# Substitutions in a minibinder against a 2',5' RNA ligase family protein

The target was a 2',5' RNA ligase family protein from Clostridiaceae.

Target sequence: MMRYVIVCLLKGQVLDFHETIVNQVCKKFDVRRQRLPAHFTIKAPFETDNIKEIEKLTEEFCSKNVKTSIKIEGFGHFRDNVIFMDIHPSRDAFKVHDKYIDELKKLSWLEWKQNEGENKKFHCTIVSKRIREKFNDIWKYVLNYEANFETYFDNISILIWRNYRWETYREYKLS

Starting binder sequence: NEIAEMLAELKEIMKKMSYEQLEELYEEVEDLMEEILKSGSGSPDIIEFLDRVMWIAQDLLFDFFPF

Computed backbone of the complex, before any changes:
Amino acid sequence: MMRYVIVCLLKGQVLDFHETIVNQVCKKFDVRRQRLPAHFTIKAPFETDNIKEIEKLTEEFCSKNVKTSIKIEGFGHFRDNVIFMDIHPSRDAFKVHDKYIDELKKLSWLEWKQNEGENKKFHCTIVSKRIREKFNDIWKYVLNYEANFETYFDNISILIWRNYRWETYREYKLS
Amino acid sequence: NEIAEMLAELKEIMKKMSYEQLEELYEEVEDLMEEILKSGSGSPDIIEFLDRVMWIAQDLLFDFFPF
């Protein structure tokens, strides 16, 4: 049984910006970075022996669907615990995402949390580890940056927890 | 077995923790795990136990905020 997460990996200028701001925040405020690269989550972490079912489902899905536009604009937070870049999917990006969620839900063994699926808040985390006592200062610092990108939901990627870190297991392109 | 029983008991305790308590537990166990891995001092059983505790904590943390 292995542990996986399903994400869209953010690339290019968005990735470079994310790495820059995360490194600066972690250095300036002495907080630990997350163990995941720039992403938004499609399916929160889960354990399974049946990853081949997800591989087959995802490969078929991506062969029949295309990339869709998303906008990354501004920053947000969940209380004083998580700071993120706000993600605004296009109407078509919502549809493709929700269609993929519907396919995953056909797998009876896959469990779903209340904060995931079709009604989730799309976001890309900047920092979330022990930031509560430093939240106001980190938030003010983050607001000196401008997050403003037009990019794509162009992949569905399966990451695996291996060697006590997240590694890319399979990446499926939405072309 | 004894490890599985300890994890089950610990999970029930962890279900009653606040977000802040779970976060601190996760971070403390992660720090201990990194130290053990660097030094090579831990047994495979201890390393697996710590990884299972981190997973239980992470899974419970998903109840508070989206991943």

The structures and binding effects were all predicted rather than measured, and may be mistaken.

## Trial 1: p.Phe65Tyr

With p.Phe65Tyr, the binder ranked about level with the starting design, which remained the parent sequence, the best so far. Phe65, in the binder's C-terminal loop, lay against target Phe78, Arg79 and Asn81. Tyrosine kept Phe78 and exchanged the others for Val82, so the extra hydroxyl seemed tolerated.

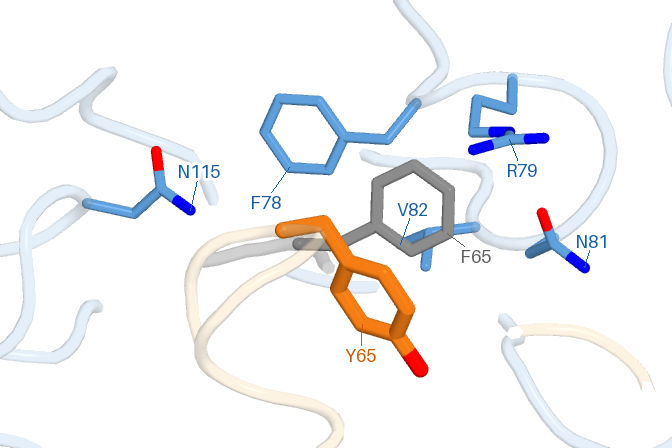
Binder p.Phe65Tyr, with the old side chain gray, the new one orange, and target Phe78, Arg79, Asn81 and Val82 blue. Throughout, dashed lines are the polar contacts of just the one model drawn; the discussion ignores those that don't recur across predictions.

## Trial 2: p.Glu27Val

Predicted affinity rose with p.Glu27Val in helix 2, and the substitution was carried forward. The glutamate had formed salt bridges with target Arg32 and Lys129 and rested against Arg130. Valine kept only the Arg130 contact, suggesting that nonpolar packing along that arginine was worth more here than pairing charges.

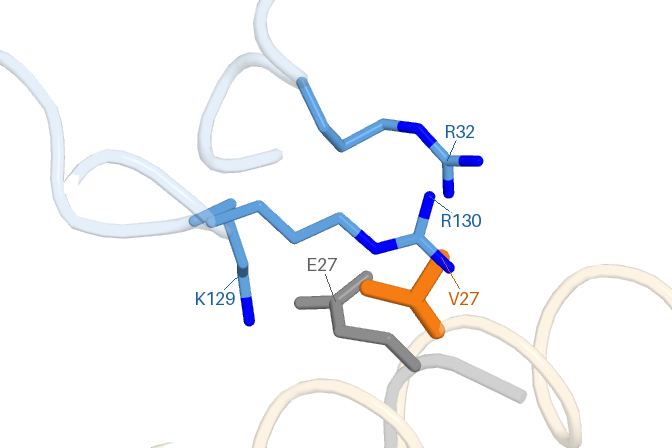
Binder p.Glu27Val beside target Arg32, Lys129 and Arg130.

## Trial 3: p.Phe62Ser

The helix 3 substitution p.Phe62Ser made little difference to the ranking and was not kept. The ring had touched target Ala44, Lys113, Asn115 and Glu116. Serine retained just the Lys113 contact and a backbone hydrogen bond to Asn115, so the ring appeared dispensable.

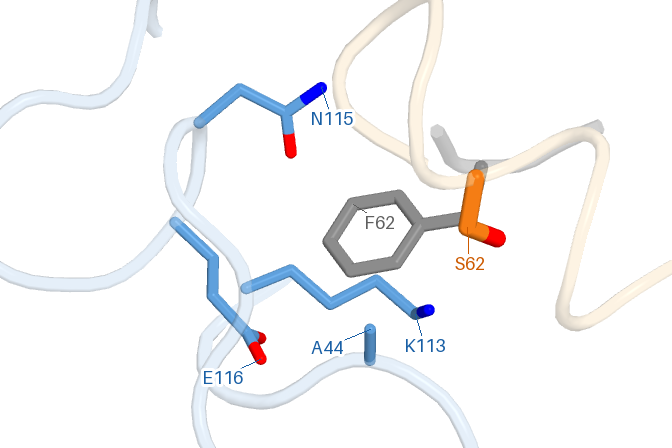
Binder p.Phe62Ser with target Ala44, Lys113, Asn115 and Glu116.

## Trial 4: p.Phe62Tyr and p.Phe64Ile

Combining p.Phe62Tyr with p.Phe64Ile made predicted affinity fall sharply, and both were discarded. Tyr62 met target Ala44, Pro45 and Lys113 but lost the hydrogen bond to Asn115, while binder Asp63 lost its salt bridge to Lys113. Phe64 had only grazed target Arg79, and isoleucine found no lasting partner. Phe64 may have supported the end of helix 3, but the two effects were not separated.

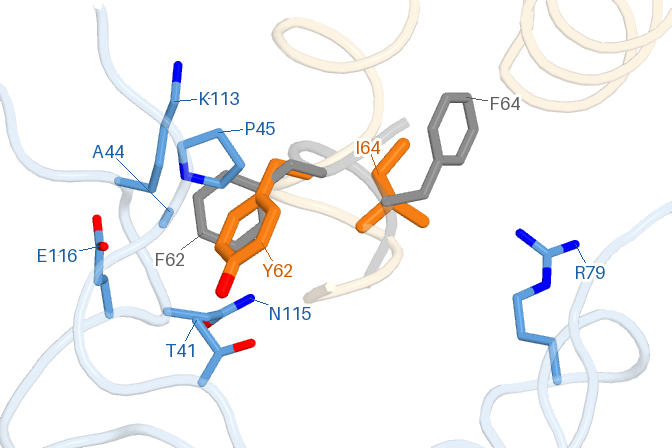
Binder p.Phe62Tyr and p.Phe64Ile near target Ala44, Pro45, Arg79, Lys113 and Asn115.

## Trial 5: p.Glu20Gln and p.Glu30Trp

The ranking held steady with p.Glu20Gln and p.Glu30Trp, so the parent sequence stayed. Gln20 gave up a salt bridge to target Arg132 and a hydrogen bond to Asn81, but also removed a like charge near Asp80. Trp30 lay against target Arg32 and Arg35, where glutamate had formed salt bridges. Gains and losses may have cancelled.

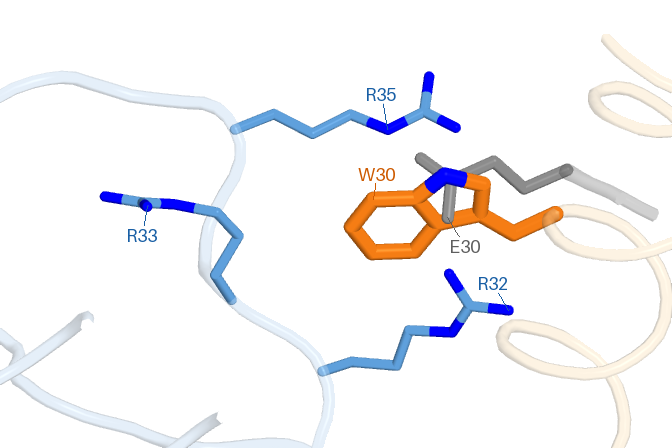
Binder p.Glu30Trp beside target Arg32, Arg33 and Arg35.

## Trial 6: p.Trp55Ser

The binder ranked worse with p.Trp55Ser, which was dropped. From helix 3, the tryptophan had contacted target Arg3, Glu47 and Trp161, whereas serine reached only Arg3. The broad indole probably covered surface that a small polar side chain could not.

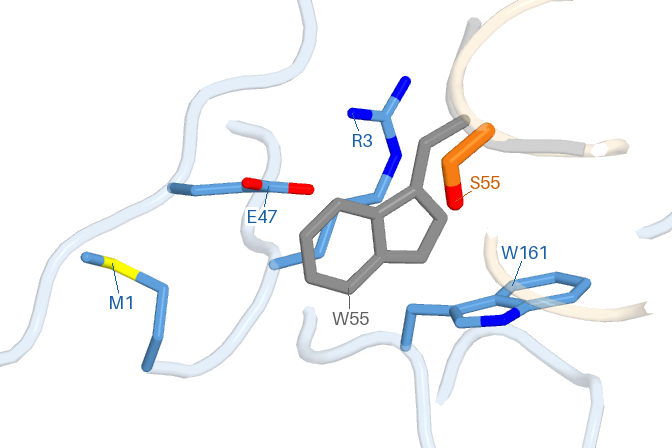
Binder p.Trp55Ser with target Arg3, Glu47 and Trp161.

## Trial 7: p.Glu20Trp and p.Glu23Thr

Together, p.Glu20Trp and p.Glu23Thr left predicted affinity about the same, and neither was retained. Trp20 still touched target Arg132 but lost the salt bridge and the hydrogen bond to Asn81. Thr23, replacing a loosely engaged glutamate, bonded to Asn81 and contacted target Lys129 and Arg130, perhaps compensating.

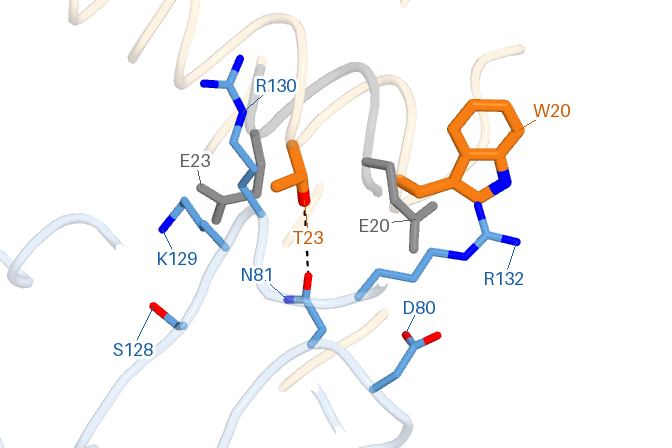
Binder p.Glu20Trp and p.Glu23Thr near target Asn81, Lys129, Arg130 and Arg132.

## Trial 8: p.Glu23Asp and p.Phe62Tyr

The design carrying p.Glu23Asp and p.Phe62Tyr ranked better and became the parent sequence. Glu23 had only brushed target Ser128 and Lys129; the shorter aspartate settled against Lys129 and hydrogen-bonded to the Arg130 backbone. Tyr62 kept target Lys113 and the backbone bond to Asn115 but left Ala44 and Glu116. Binder Tyr26, Glu30 and Glu34 also gained contacts, suggesting a better-seated helix 2, although neither substitution could be credited alone.

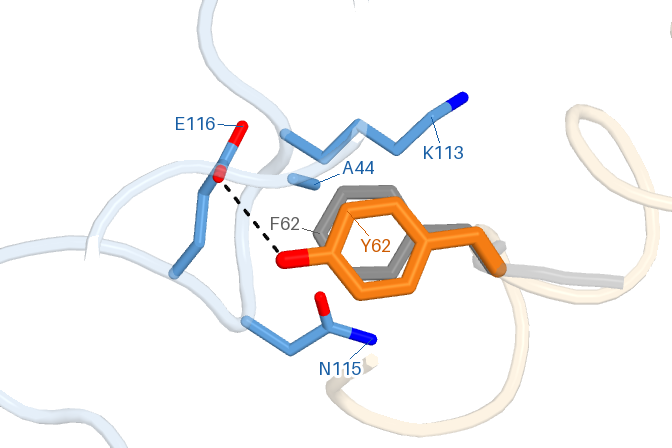
Binder p.Phe62Tyr with target Ala44, Lys113, Asn115 and Glu116.

## Trial 9: p.Arg52Glu and p.Phe65Trp

With p.Arg52Glu and p.Phe65Trp, predicted affinity fell steeply, and the pair was rejected. Glu52 traded a salt bridge with target Glu47 for one with Arg3, seemingly a reasonable exchange. Trp65 touched target Phe78 and Val82 but lost Arg79 and Asn81, and the backbone bonds from binder positions 62 and 65 to target Asn115 disappeared. The larger ring may have displaced the loop, though the charge reversal could also have contributed.

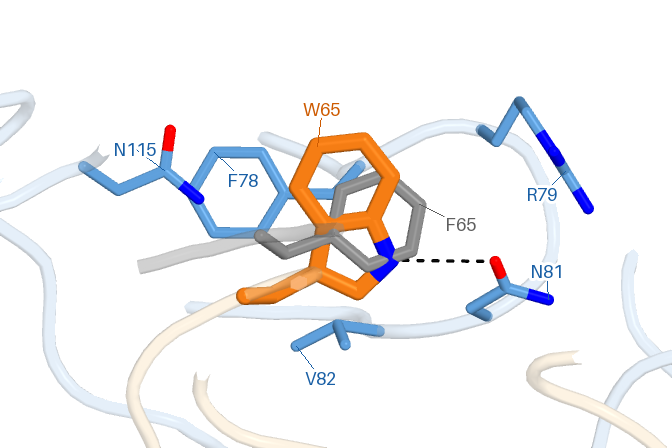
Binder p.Phe65Trp among target Phe78, Arg79, Asn81, Val82 and Asn115.

## Trial 10: p.Leu61Gln and p.Tyr62Gln

Introducing p.Leu61Gln and p.Tyr62Gln hardly moved the ranking, and the parent sequence stood. Either residue at 61 only skimmed target Lys129. Gln62 preserved the contact with target Lys113 and the backbone bond to Asn115, again suggesting that no ring was needed.

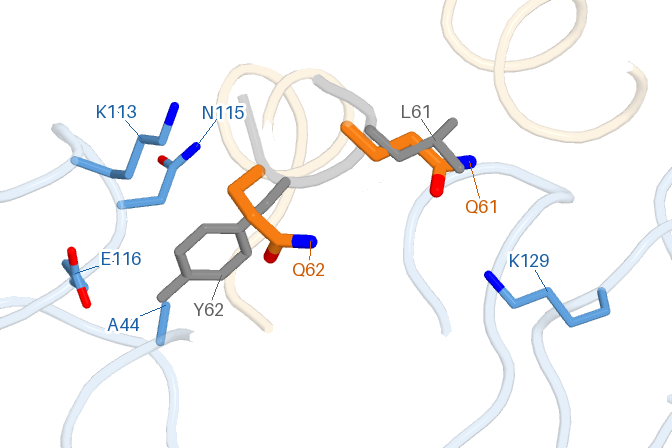
Binder p.Leu61Gln and p.Tyr62Gln near target Lys113, Asn115 and Lys129.

## Trial 11: p.Glu20Asp and p.Met33Leu

Predicted affinity was essentially unchanged by p.Glu20Asp and p.Met33Leu, which were set aside. Asp20 maintained the salt bridge to target Arg132 without bonding to Asn81. Leu33 made lighter contact with target Tyr164 than methionine had, at no evident net cost.

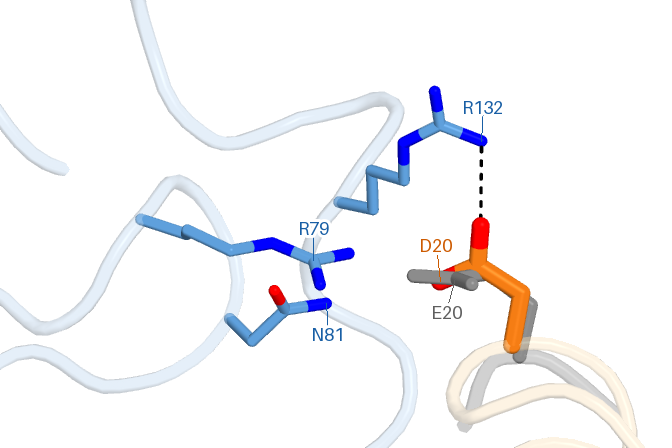
Binder p.Glu20Asp with target Arg79, Asn81 and Arg132.

## Trial 12: p.Ile47Leu and p.Asp63Ser

The pair p.Ile47Leu and p.Asp63Ser ranked alongside the parent sequence and did not replace it. Leu47 drew back from target Tyr164, and Ser63 lost the salt bridge to target Lys113. Neither contact seemed essential.

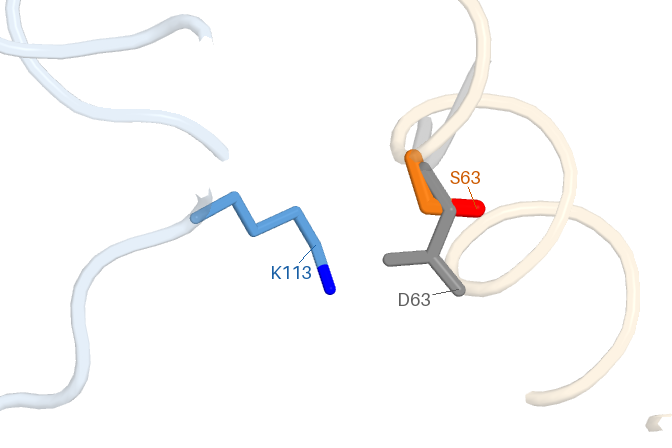
Binder p.Asp63Ser beside target Lys113.

## Trial 13: p.Glu20Ser and p.Phe65His

After p.Glu20Ser and p.Phe65His, the design ranked worse and was abandoned. Ser20 held target Arg132 by a hydrogen bond instead of a salt bridge. His65 left target Phe78 and Arg79 for Val82, Ser128 and Lys129, and nearby backbone bonds to Asn115 were lost. Since position 20 had tolerated other changes, the more polar ring at 65 was the likelier, though unproven, cause.

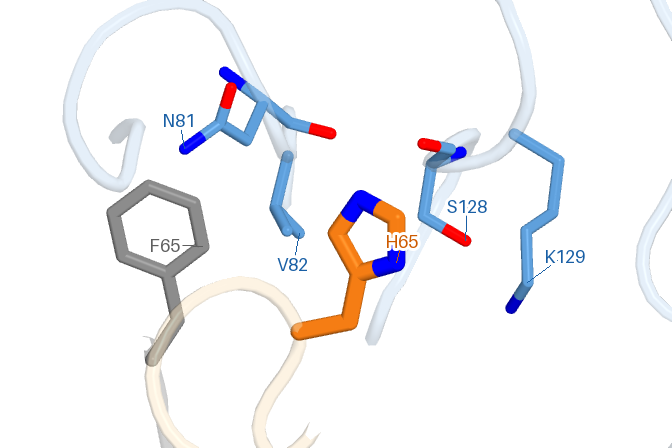
Binder p.Phe65His, with the old binder laid onto the new pose, near target Asn81, Val82, Ser128 and Lys129.

## Trial 14: p.Glu20Asp

On its own, p.Glu20Asp had no clear effect on predicted affinity and was not adopted. The shorter acid still paired with target Arg132, and losing the hydrogen bond to Asn81 appeared to matter little.

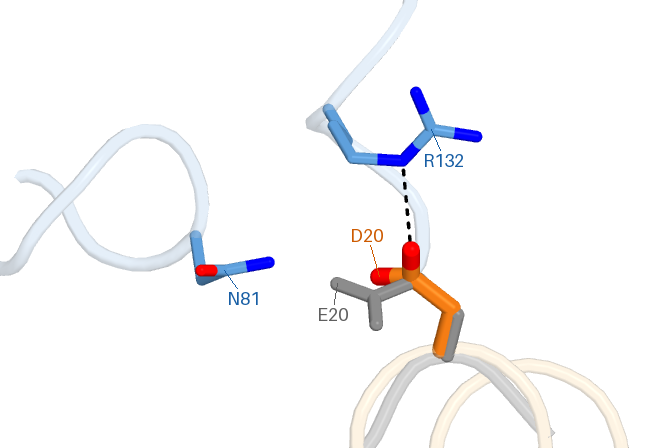
Binder p.Glu20Asp beside target Asn81 and Arg132.

## Trial 15: p.Tyr62Phe and p.Asp63Glu

Pairing p.Tyr62Phe with p.Asp63Glu gave a similar ranking, leaving the parent sequence in place. Phe62 regained target Ala44 and Glu116, while Glu63 exchanged the Lys113 salt bridge for a backbone bond to Asn115. This hinted that binder Asp23 had mattered more than Tyr62 in trial 8, although the accompanying substitution clouded the comparison.

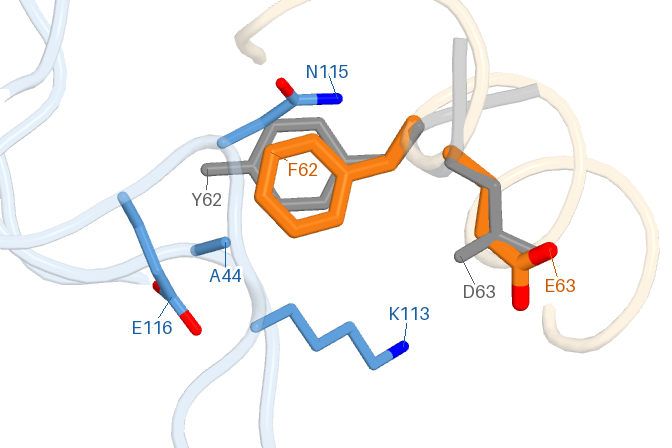
Binder p.Tyr62Phe and p.Asp63Glu with target Ala44, Lys113, Asn115 and Glu116.

## Trial 16: p.Ile47Leu

Taken alone, p.Ile47Leu was roughly neutral in rank and was not carried forward. Both isomers rested against target Tyr164, whose ring apparently accepted either aliphatic shape.

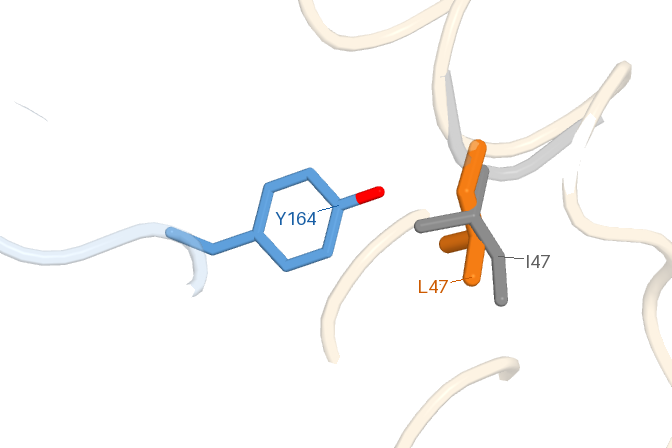
Binder p.Ile47Leu beside target Tyr164.

## Trial 17: p.Val27Leu and p.Asp51Ser

Predicted affinity stayed about level with p.Val27Leu and p.Asp51Ser, and neither was kept. Leu27 reached target Arg32 and Lys129 as well as Arg130. Ser51 lost the aspartate's salt bridge to target Arg3, hydrogen bond to Trp161 and contact with Tyr164, bonding instead to the Asn163 backbone. The new contacts may have offset those losses.

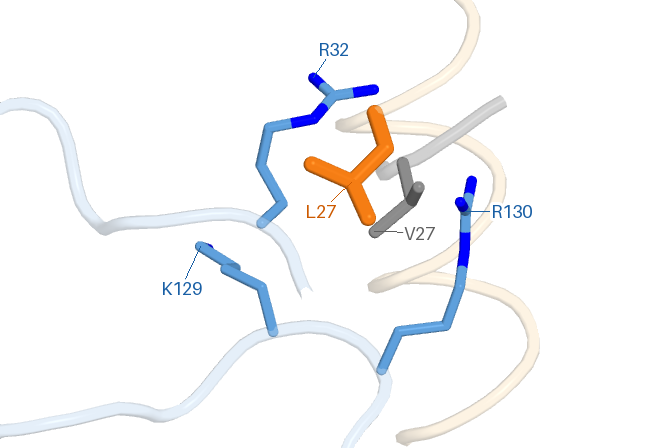
Binder p.Val27Leu with target Arg32, Lys129 and Arg130.

## The final design and what the target favored

The best design came from trial 8. It carried p.Glu23Asp, p.Glu27Val and p.Phe62Tyr, ranked better than the start, and had a confidently predicted interface.

Final binder sequence: NEIAEMLAELKEIMKKMSYEQLDELYVEVEDLMEEILKSGSGSPDIIEFLDRVMWIAQDLLYDFFPF

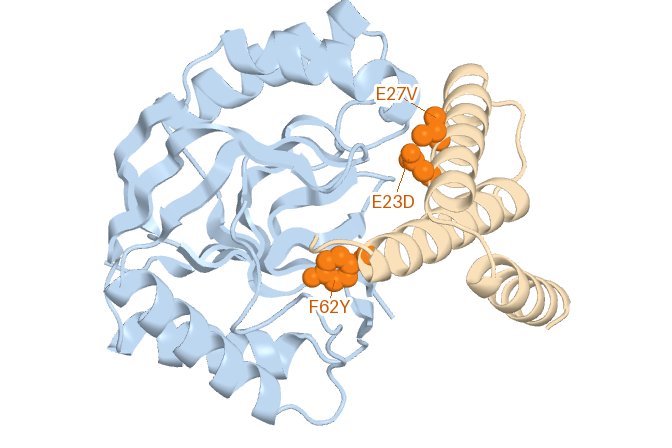
The final complex, with the target pale blue, the binder pale orange and the side chains that differ from the start as orange spheres.

Along binder helix 2, the predictions favored an aliphatic residue at 27 against target Arg130, the only gain traced to a single substitution, and probably a short hydrogen-bonding aspartate at 23. Acids at 20, 24, 30, 31 and 34 faced the target's arginines, although those at 20 and 30 appeared replaceable.

In helix 3 and the loop, the predictions favored tryptophan at 55 over target Arg3 and Glu47, and phenylalanine or tyrosine at 65 against target Phe78. Position 62 accepted small, polar or aromatic side chains, with its backbone bond to target Asn115 present in each tolerated replacement. Nonpolar binder residues 33, 37 and 47 covered target Tyr164, and binder Pro66 and Phe67 added further packing but were never varied.

The predictions argued against shrinking Trp55 to serine. They also cautioned against tryptophan or histidine at 65, isoleucine at 64 and charge reversal at 52, though each of these was tested only alongside another substitution.